Substitutions in a nanobody directed at a YcfA family protein

The nanobody covered a surface of YcfA, a putative RNA binding protein of the HicA-like mRNA interferase family from Actinomycetes, that combined helical leucines and glutamates with short, glycine-containing loops. All structures and effects described here were predicted, and none rested on binding measurements.

Target sequence: MGSRWPSVNAPKMLRLLQKLGYVITRQNGSHRYLQAEGHGVIIFAFHDSATIAPHIVRKILIRDVGLTIDEAWEVLKHV

Starting nanobody: QVQLQESGGGLVQPGGSLRLSCAASGSVVGFLVMGWYRQAPGKQREQVATINKIGNTYYADSVKGRFTISRDNAKNTVYLQMNSLKPEDTAVYYCNALVLFRGGELENSWGQGTQVTVSS

Co-folded model of the target and the binder:
């Protein structure tokens, strides 16, 4: 049983990742490489005008960042 | 109110071992990334090791292979196993957690620190 995940525009998602401790360590065109303490690198390859699809929002927060579902919903309240 | 309670510091000879613990508590949604930082006299605080909830870790190059970070998510406790200690590991070690509050606010919280001294 799943709740609907929101889409999030790219600048808002990037700001959320930065609040979660990620910093841009490398940029190659529209590809931004984000790294945080205790996390692997996230390749953030979205144009500033892009809207990030719900399943990608879920993947980033759950798989890449490592949040629980409840934690992910909580942080998305500020987006 | 968030509290981070460190324990396990002390005096040890070179080559010895210590295990640090830090128990986190508070009315929060979760403790996300947890870790250890250290500060020697006259130096800047530096990251030692961090771990997220799914077990991904980071280690400073100076401690790789000697230190191991772990966590018990049920107890919101992070541990630092320090082996093969050297005099340059002497510092105050601080626990840190990225804390998520109800409403989505994120803050870093710090413990008071525990002294580790490595000398013969």

Residues were numbered sequentially along each chain, without an antibody numbering scheme. All substitutions were in the nanobody. Each mutant was built from and compared with the working design, the best so far, which at first was the starting sequence.

In K53Q/N56R/L106F, the original K53 formed a salt bridge with target E71, N56 grazed target G38 and G40, and L106 lay against target K19 and L20. Predicted binding was impaired. No reliable binding geometry emerged, so the loss could not be traced to particular contacts.

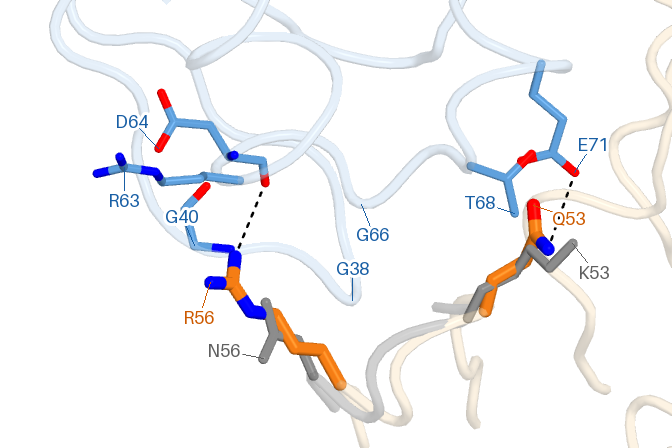
K53Q and N56R near target G38, G40 and E71, with old side chains gray, new ones orange and target residues blue. In every panel, a dashed line is a polar contact in that particular model; a bond that most other predictions lack is treated as absent in the text.

L32V/N52R/G103L replaced L32, which touched target L67 and E71, N52, which hydrogen-bonded to target G38 and H39, and G103, whose backbone bonded to target E74 and H78. Modelled engagement faded. The shorter V32 no longer reached E71, while R52 extended to target L20 and Y22 and gave up the G38 and H39 bonds. L103 kept only its bond to E74. The longer reach of arginine apparently did not offset these losses.

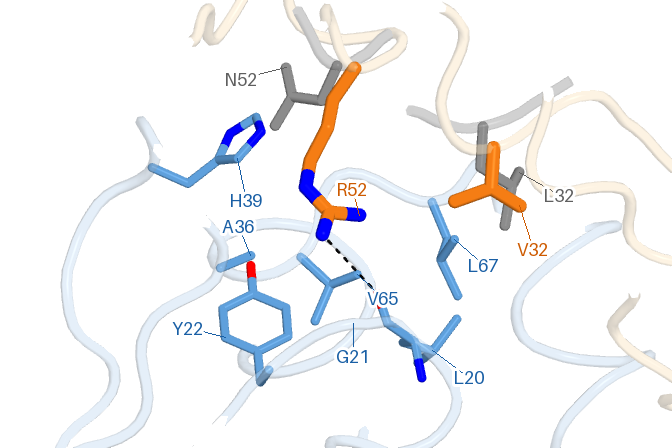
N52R and L32V with target L20, Y22, H39 and L67.

N52P/T57Q/L100D altered N52 again, along with T57, at the fringe of target G38, and L100, which rested on target E71, E74 and V75. The mutant was predicted to underperform the working design by a wide margin, and its placement was uncertain. Aspartate beside target glutamates may have been repelled, and proline could not donate the hydrogen bonds of asparagine.

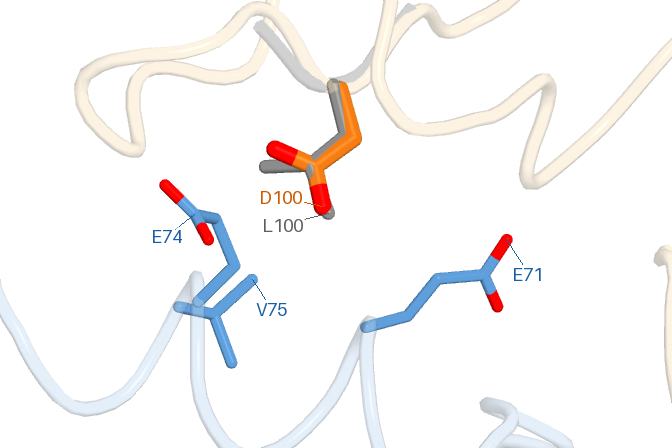
L100D laid onto the working design's pose, beside target E71, E74 and V75.

L32F/N52Y/L98E changed the contacts of L32 with target L67 and E71, of N52 with target G38 and H39, and of L98 with target L20. Against the working design, computed binding was much weaker. No dependable complex was obtained. Crowding by the aromatic rings and a charge placed against L20 were both possible causes.

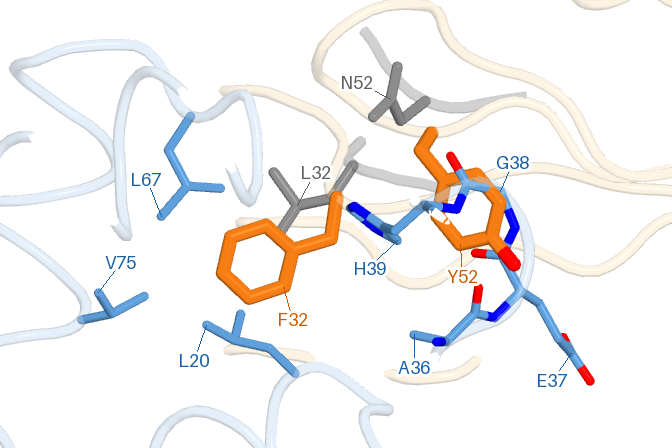
L32F and L98E's companion N52Y laid onto the working design's pose, near target G38, H39 and L67.

In L32I/V33L/T50S, L32 had touched target L67 and E71, V33 had touched target H39, and T50 had lain against target E37 while bonding to the G38 backbone. Predicted binding improved, and this mutant became the working design. I32 retained the leucine's partners, L33 covered G38 as well as H39, and S50 bonded to the E37 backbone. A longer side chain at 33 beside a smaller one at 50 may have fitted this loop better, although no substitution was tested alone.

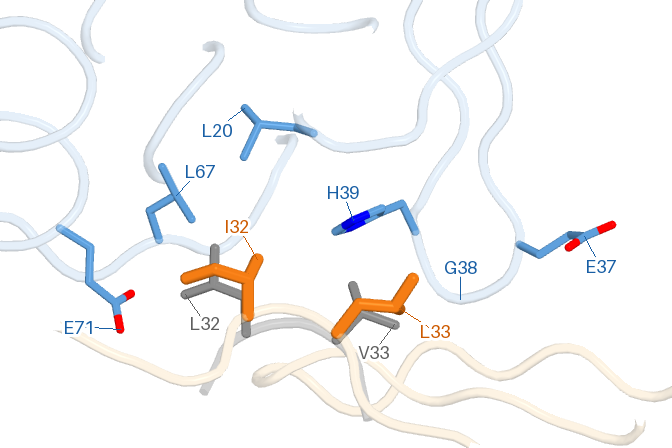
L32I and V33L with target G38, H39, L67 and E71.

I51L/K53Y/F101H removed the salt bridge from K53 to target E71 and changed I51 and F101, which only brushed target G38 and E74, respectively. Modelled engagement fell sharply. The mutant could not be placed reliably. Tyrosine may have been too bulky beside E71, but the contacts offered no test of this.

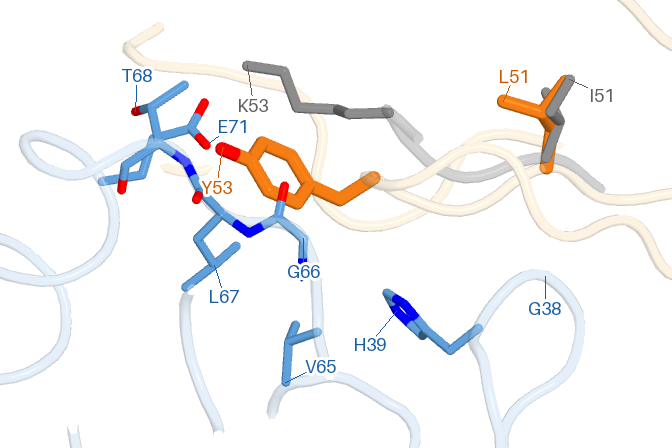
K53Y and I51L laid onto the working design's pose, near target G38, G66 and E71.

G30S/N56L/L98Y involved G30, scarcely in contact with target E71, N56, which now touched target H39 and bonded to the G40 backbone, and L98, against target L20. The mutant's predicted binding fell far short of the working design's. S30 bonded to E71 and Y98 reached target G21, but L56 lost the G40 bond and nanobody V29 lost contact with E71. The added contacts seemingly did not compensate.

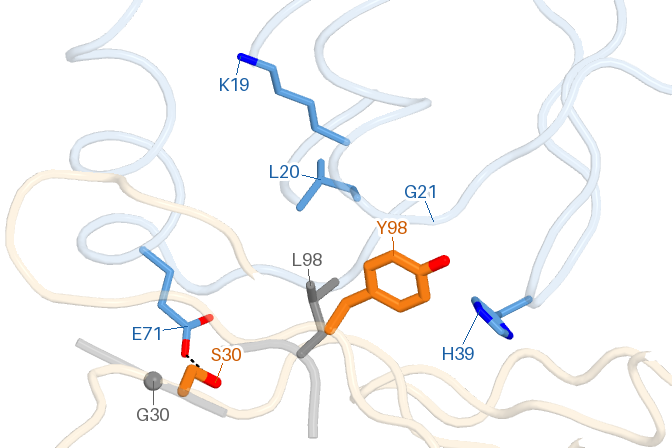
L98Y and G30S with target L20, G21 and E71.

In N52T/N56Y/R102N, the two original asparagines bonded to the target's G38–G40 loop, while R102 at this stage only skimmed target E74. Computed binding was much weaker than that of the working design, with no trustworthy geometry. Replacing both amides may have left the loop's polar groups without suitable partners.

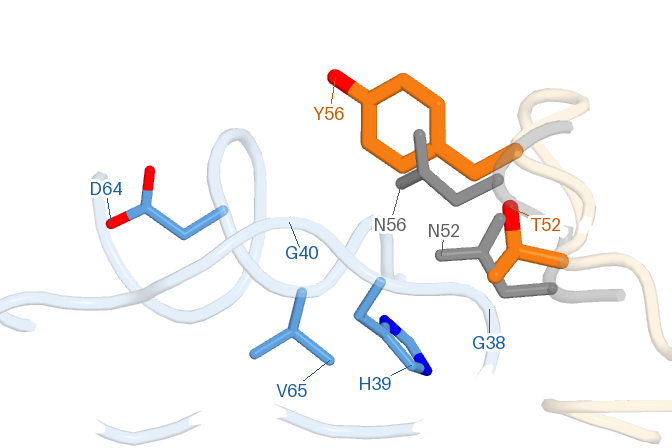
N52T and N56Y near target G38, H39 and G40.

K53S/L98Q/L106F replaced K53, paired with target E71, L98, against target L20, and L106, against target K19 and L20. Binding was predicted to improve, and these substitutions were carried into the working design. S53 hydrogen-bonded to E71 and made a backbone bond with target G66. Q98 bonded to the L20 backbone and to target H39, while F106 spread across target L16, K19, L20 and V75. A small residue at 53 probably let the backbones approach, and the ring appeared to suit the largely nonpolar patch. L106F had also been part of an earlier, weaker mutant, so it did not ensure a gain by itself.

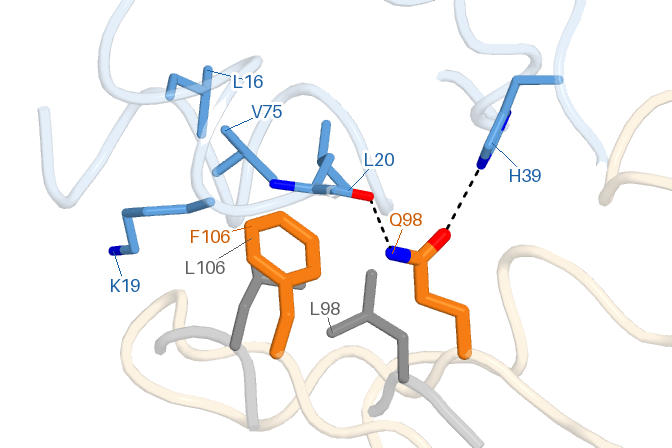
L106F and L98Q with target L16, K19, L20, H39 and V75.

V29F/G30N/L100I changed V29, on target E71 and E74, G30, at the edge of E71, and L100, on both glutamates and target V75. Modelled engagement dropped steeply. F29 reached target D70 and N30 bonded to E71, but I100 lost E71 and the backbone bond between S53 and target G66 disappeared. Extra bulk over this helix may have shifted the nanobody.

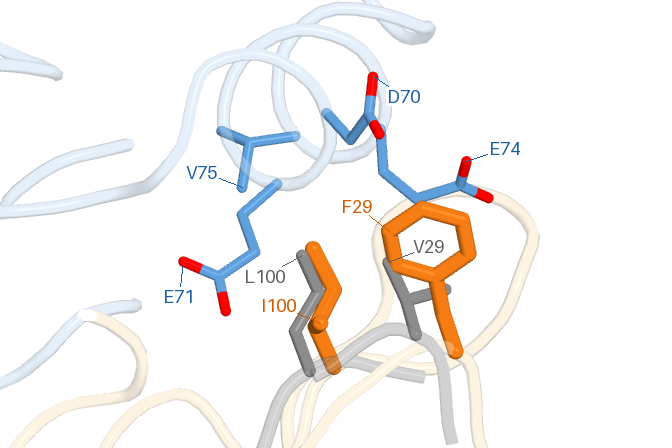
L100I and V29F with target D70, E71, E74 and V75.

In F31I/R102Y/G103S, F31 had been marginal to target E71, R102 had formed a salt bridge with target E74 despite nearby K77, and the G103 backbone had bonded to E74. The mutant was predicted to underperform the working design. I31 remained peripheral, and the backbone at 102–104 bonded to target H78 instead. Losing the E74 interactions, along with the bond from S53 to target G66, probably outweighed this exchange.

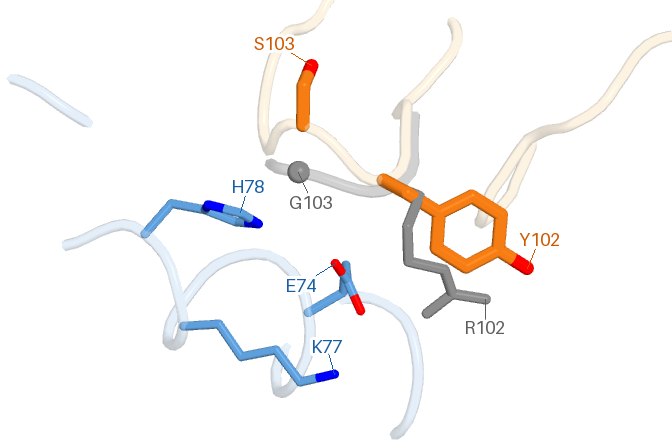
R102Y and G103S with target E74, K77 and H78.

F31H/R102N/G103Q altered the same positions, with F31 just short of target E71 and both R102 and G103 holding target E74. Relative to the working design, computed binding was far weaker. H31 stayed peripheral and the Q103 backbone bonded to E74 and target H78, but N102 hardly reached E74. Backbone bonds again seemed a poor replacement for the charge pair, though contacts made by nanobody V29 and S50 were also lost.

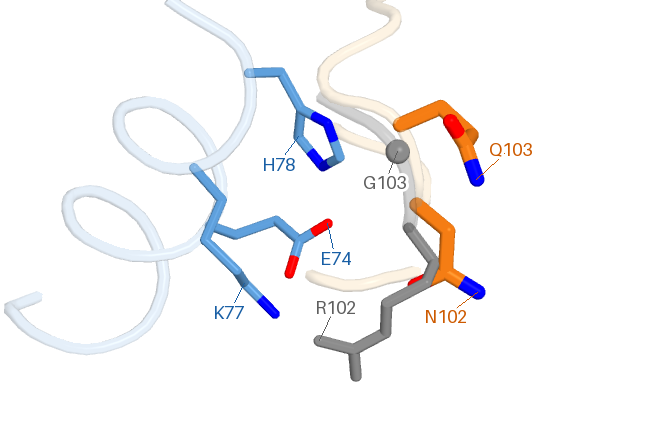
G103Q and R102N with target E74, K77 and H78.

I54Q/Q98L/R102N replaced I54, which lay on target G66 and shared a backbone bond with it, Q98, bonded to target L20 and H39, and R102, paired with target E74. Predicted binding was severely impaired. Q54 bonded to the target L67 backbone, but both backbone bonds to G66 were gone. L98 touched L20 without hydrogen bonding, and the salt bridge was absent. The combined loss of polar anchors was the likely cause.

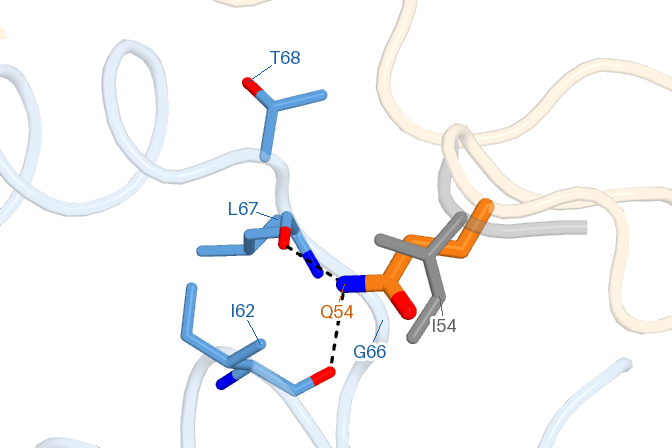
I54Q with target I62, G66, L67 and T68.

I32T/L33Q/Q98I changed I32, on target L67 and E71, L33, over target G38 and H39, and Q98, bonded to target L20 and H39. Modelled engagement faded markedly. T32 kept the same partners and Q33 bonded to H39, but I98 made little contact and nanobody F106 slipped off target L16 and K19. The result suggested a preference for nonpolar side chains at 32 and 33 and an amide at 98.

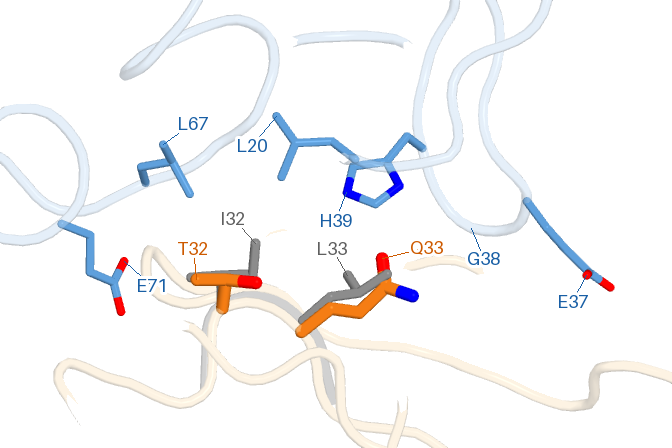
I32T and L33Q with target G38, H39, L67 and E71.

In I32N/S53V/G104N, I32 had touched target L67 and E71, S53 had bonded to target G66 and E71, and G104 had been loosely near target K19, E74 and H78. Predicted binding lagged far behind the working design's, and the orientation was unresolved. Valine lacked the hydroxyl for E71, and asparagine was probably a poor partner for L67.

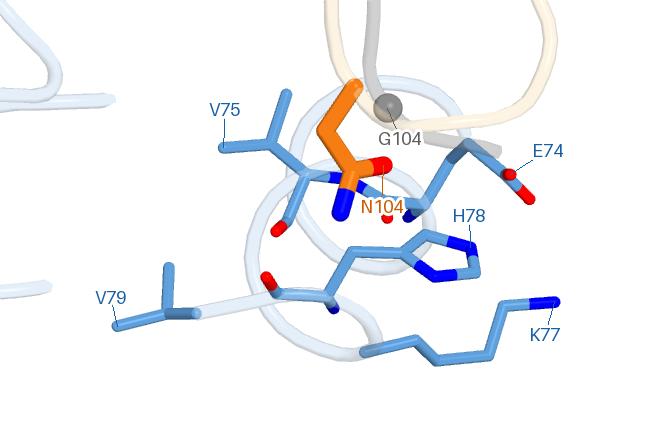
G104N laid onto the working design's pose, near target E74, K77 and H78.

S50T/S53K/Y58D restored two starting residues, replacing S50, now bonded to target G38, and S53, bonded to target G66 and E71. It also replaced Y58, which covered target G38, H39 and G40. Computed binding was much weaker than the working design's. T50 kept the G38 bond and K53 regained its salt bridge, but lost the G66 bond. D58 left the loop mostly uncovered, and nanobody F106 lost target L16 and K19. The charge pair apparently could not make up for these losses.

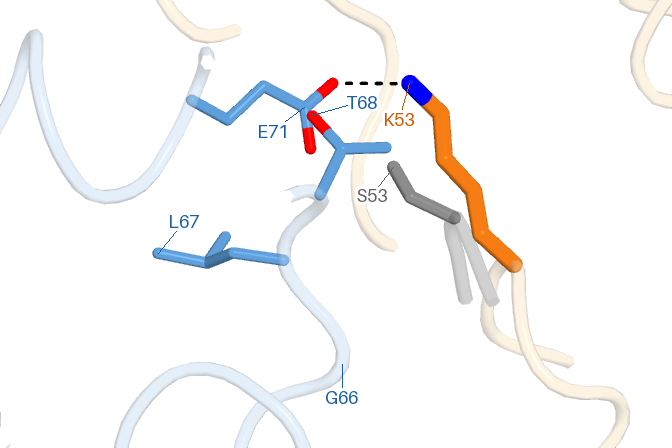
S53K with target G66, T68 and E71.

I32H/I54N/Y58I replaced I32, on target L67 and E71, I54, on target G66, and Y58, across target G38–G40. Binding was predicted to be greatly impaired. H32 bonded to the target V65 and G66 backbones and N54 to that of target I62, but I58 touched only target H39. The backbone bonds from 53 and 54 to G66 vanished, and nanobody F106 left target L16 and K19. The new bonds probably came at the cost of the overall fit.

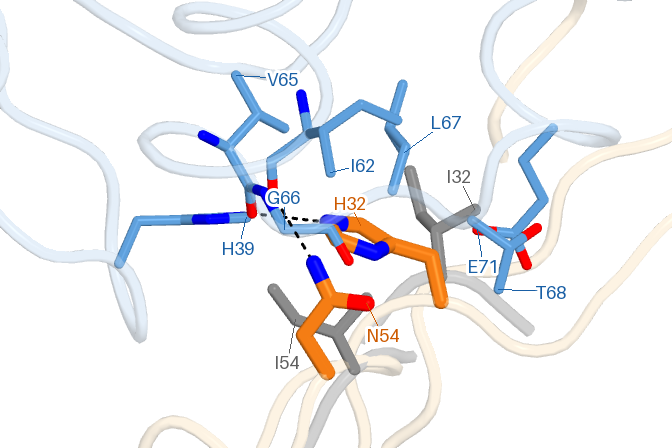
I32H and I54N with target H39, I62, V65, G66 and L67.

L33S/S53H/G104H changed L33, over target G38 and H39, S53, bonded to target G66 and E71, and G104, which skirted target K19, E74 and H78. Modelled engagement declined sharply, and no well-defined complex resulted. Serine may have been too short to cover the loop, and histidine too large beside G66.

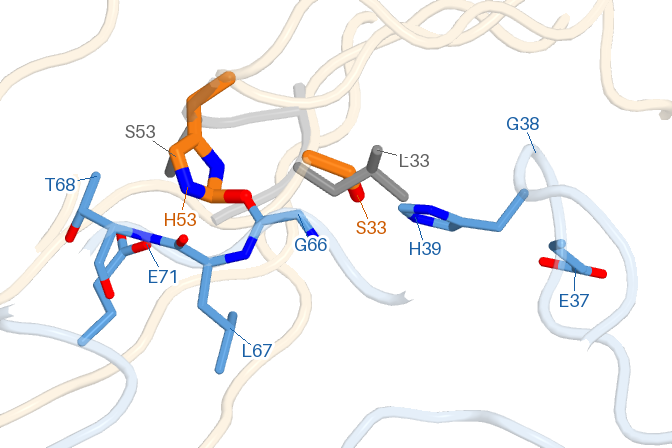
S53H and L33S laid onto the working design's pose, near target G38, H39, G66 and E71.

The best design overall carried L32I/V33L/T50S/K53S/L98Q/L106F. Its predicted binding was far better than that of the starting nanobody, and its interface was modelled with confidence.

Final sequence: QVQLQESGGGLVQPGGSLRLSCAASGSVVGFILMGWYRQAPGKQREQVASINSIGNTYYADSVKGRFTISRDNAKNTVYLQMNSLKPEDTAVYYCNAQVLFRGGEFENSWGQGTQVTVSS

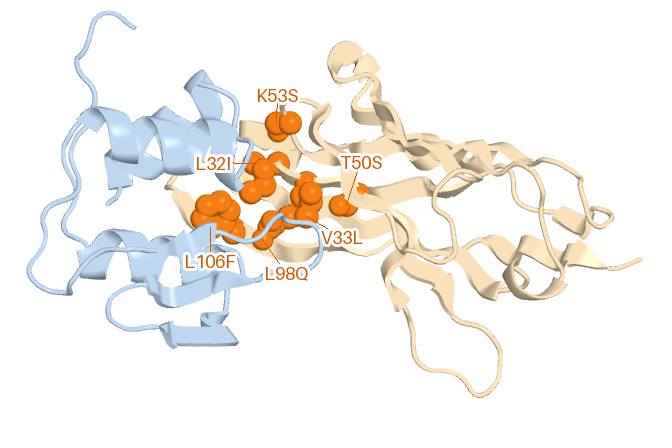
The final complex, with the target pale blue, the nanobody pale orange and side chains that differ from the start shown as orange spheres.

Because substitutions always came in groups, preferences at single positions remained inferences. The predictions favored nonpolar cover on the target's helices and adjoining L67: F106 over target L16, K19, L20 and V75, V29 and L100 along target E71 and E74, and I32 against L67. On the target's E37–G40 loop, they favored L33 and Y58 as cover, with hydrogen bonds from Y37 and S50. The preferred polar anchors were Q98 between target L20 and H39, a small S53 bonding to target E71 and joining I54 in backbone bonds to target G66, and R102 with G103 at target E74. The predictions argued against replacing N52, putting bulk at 53, putting polar residues at 32 or 33, placing acidic residues at 58, 98 or 100, and adding new contacts at the expense of these anchors.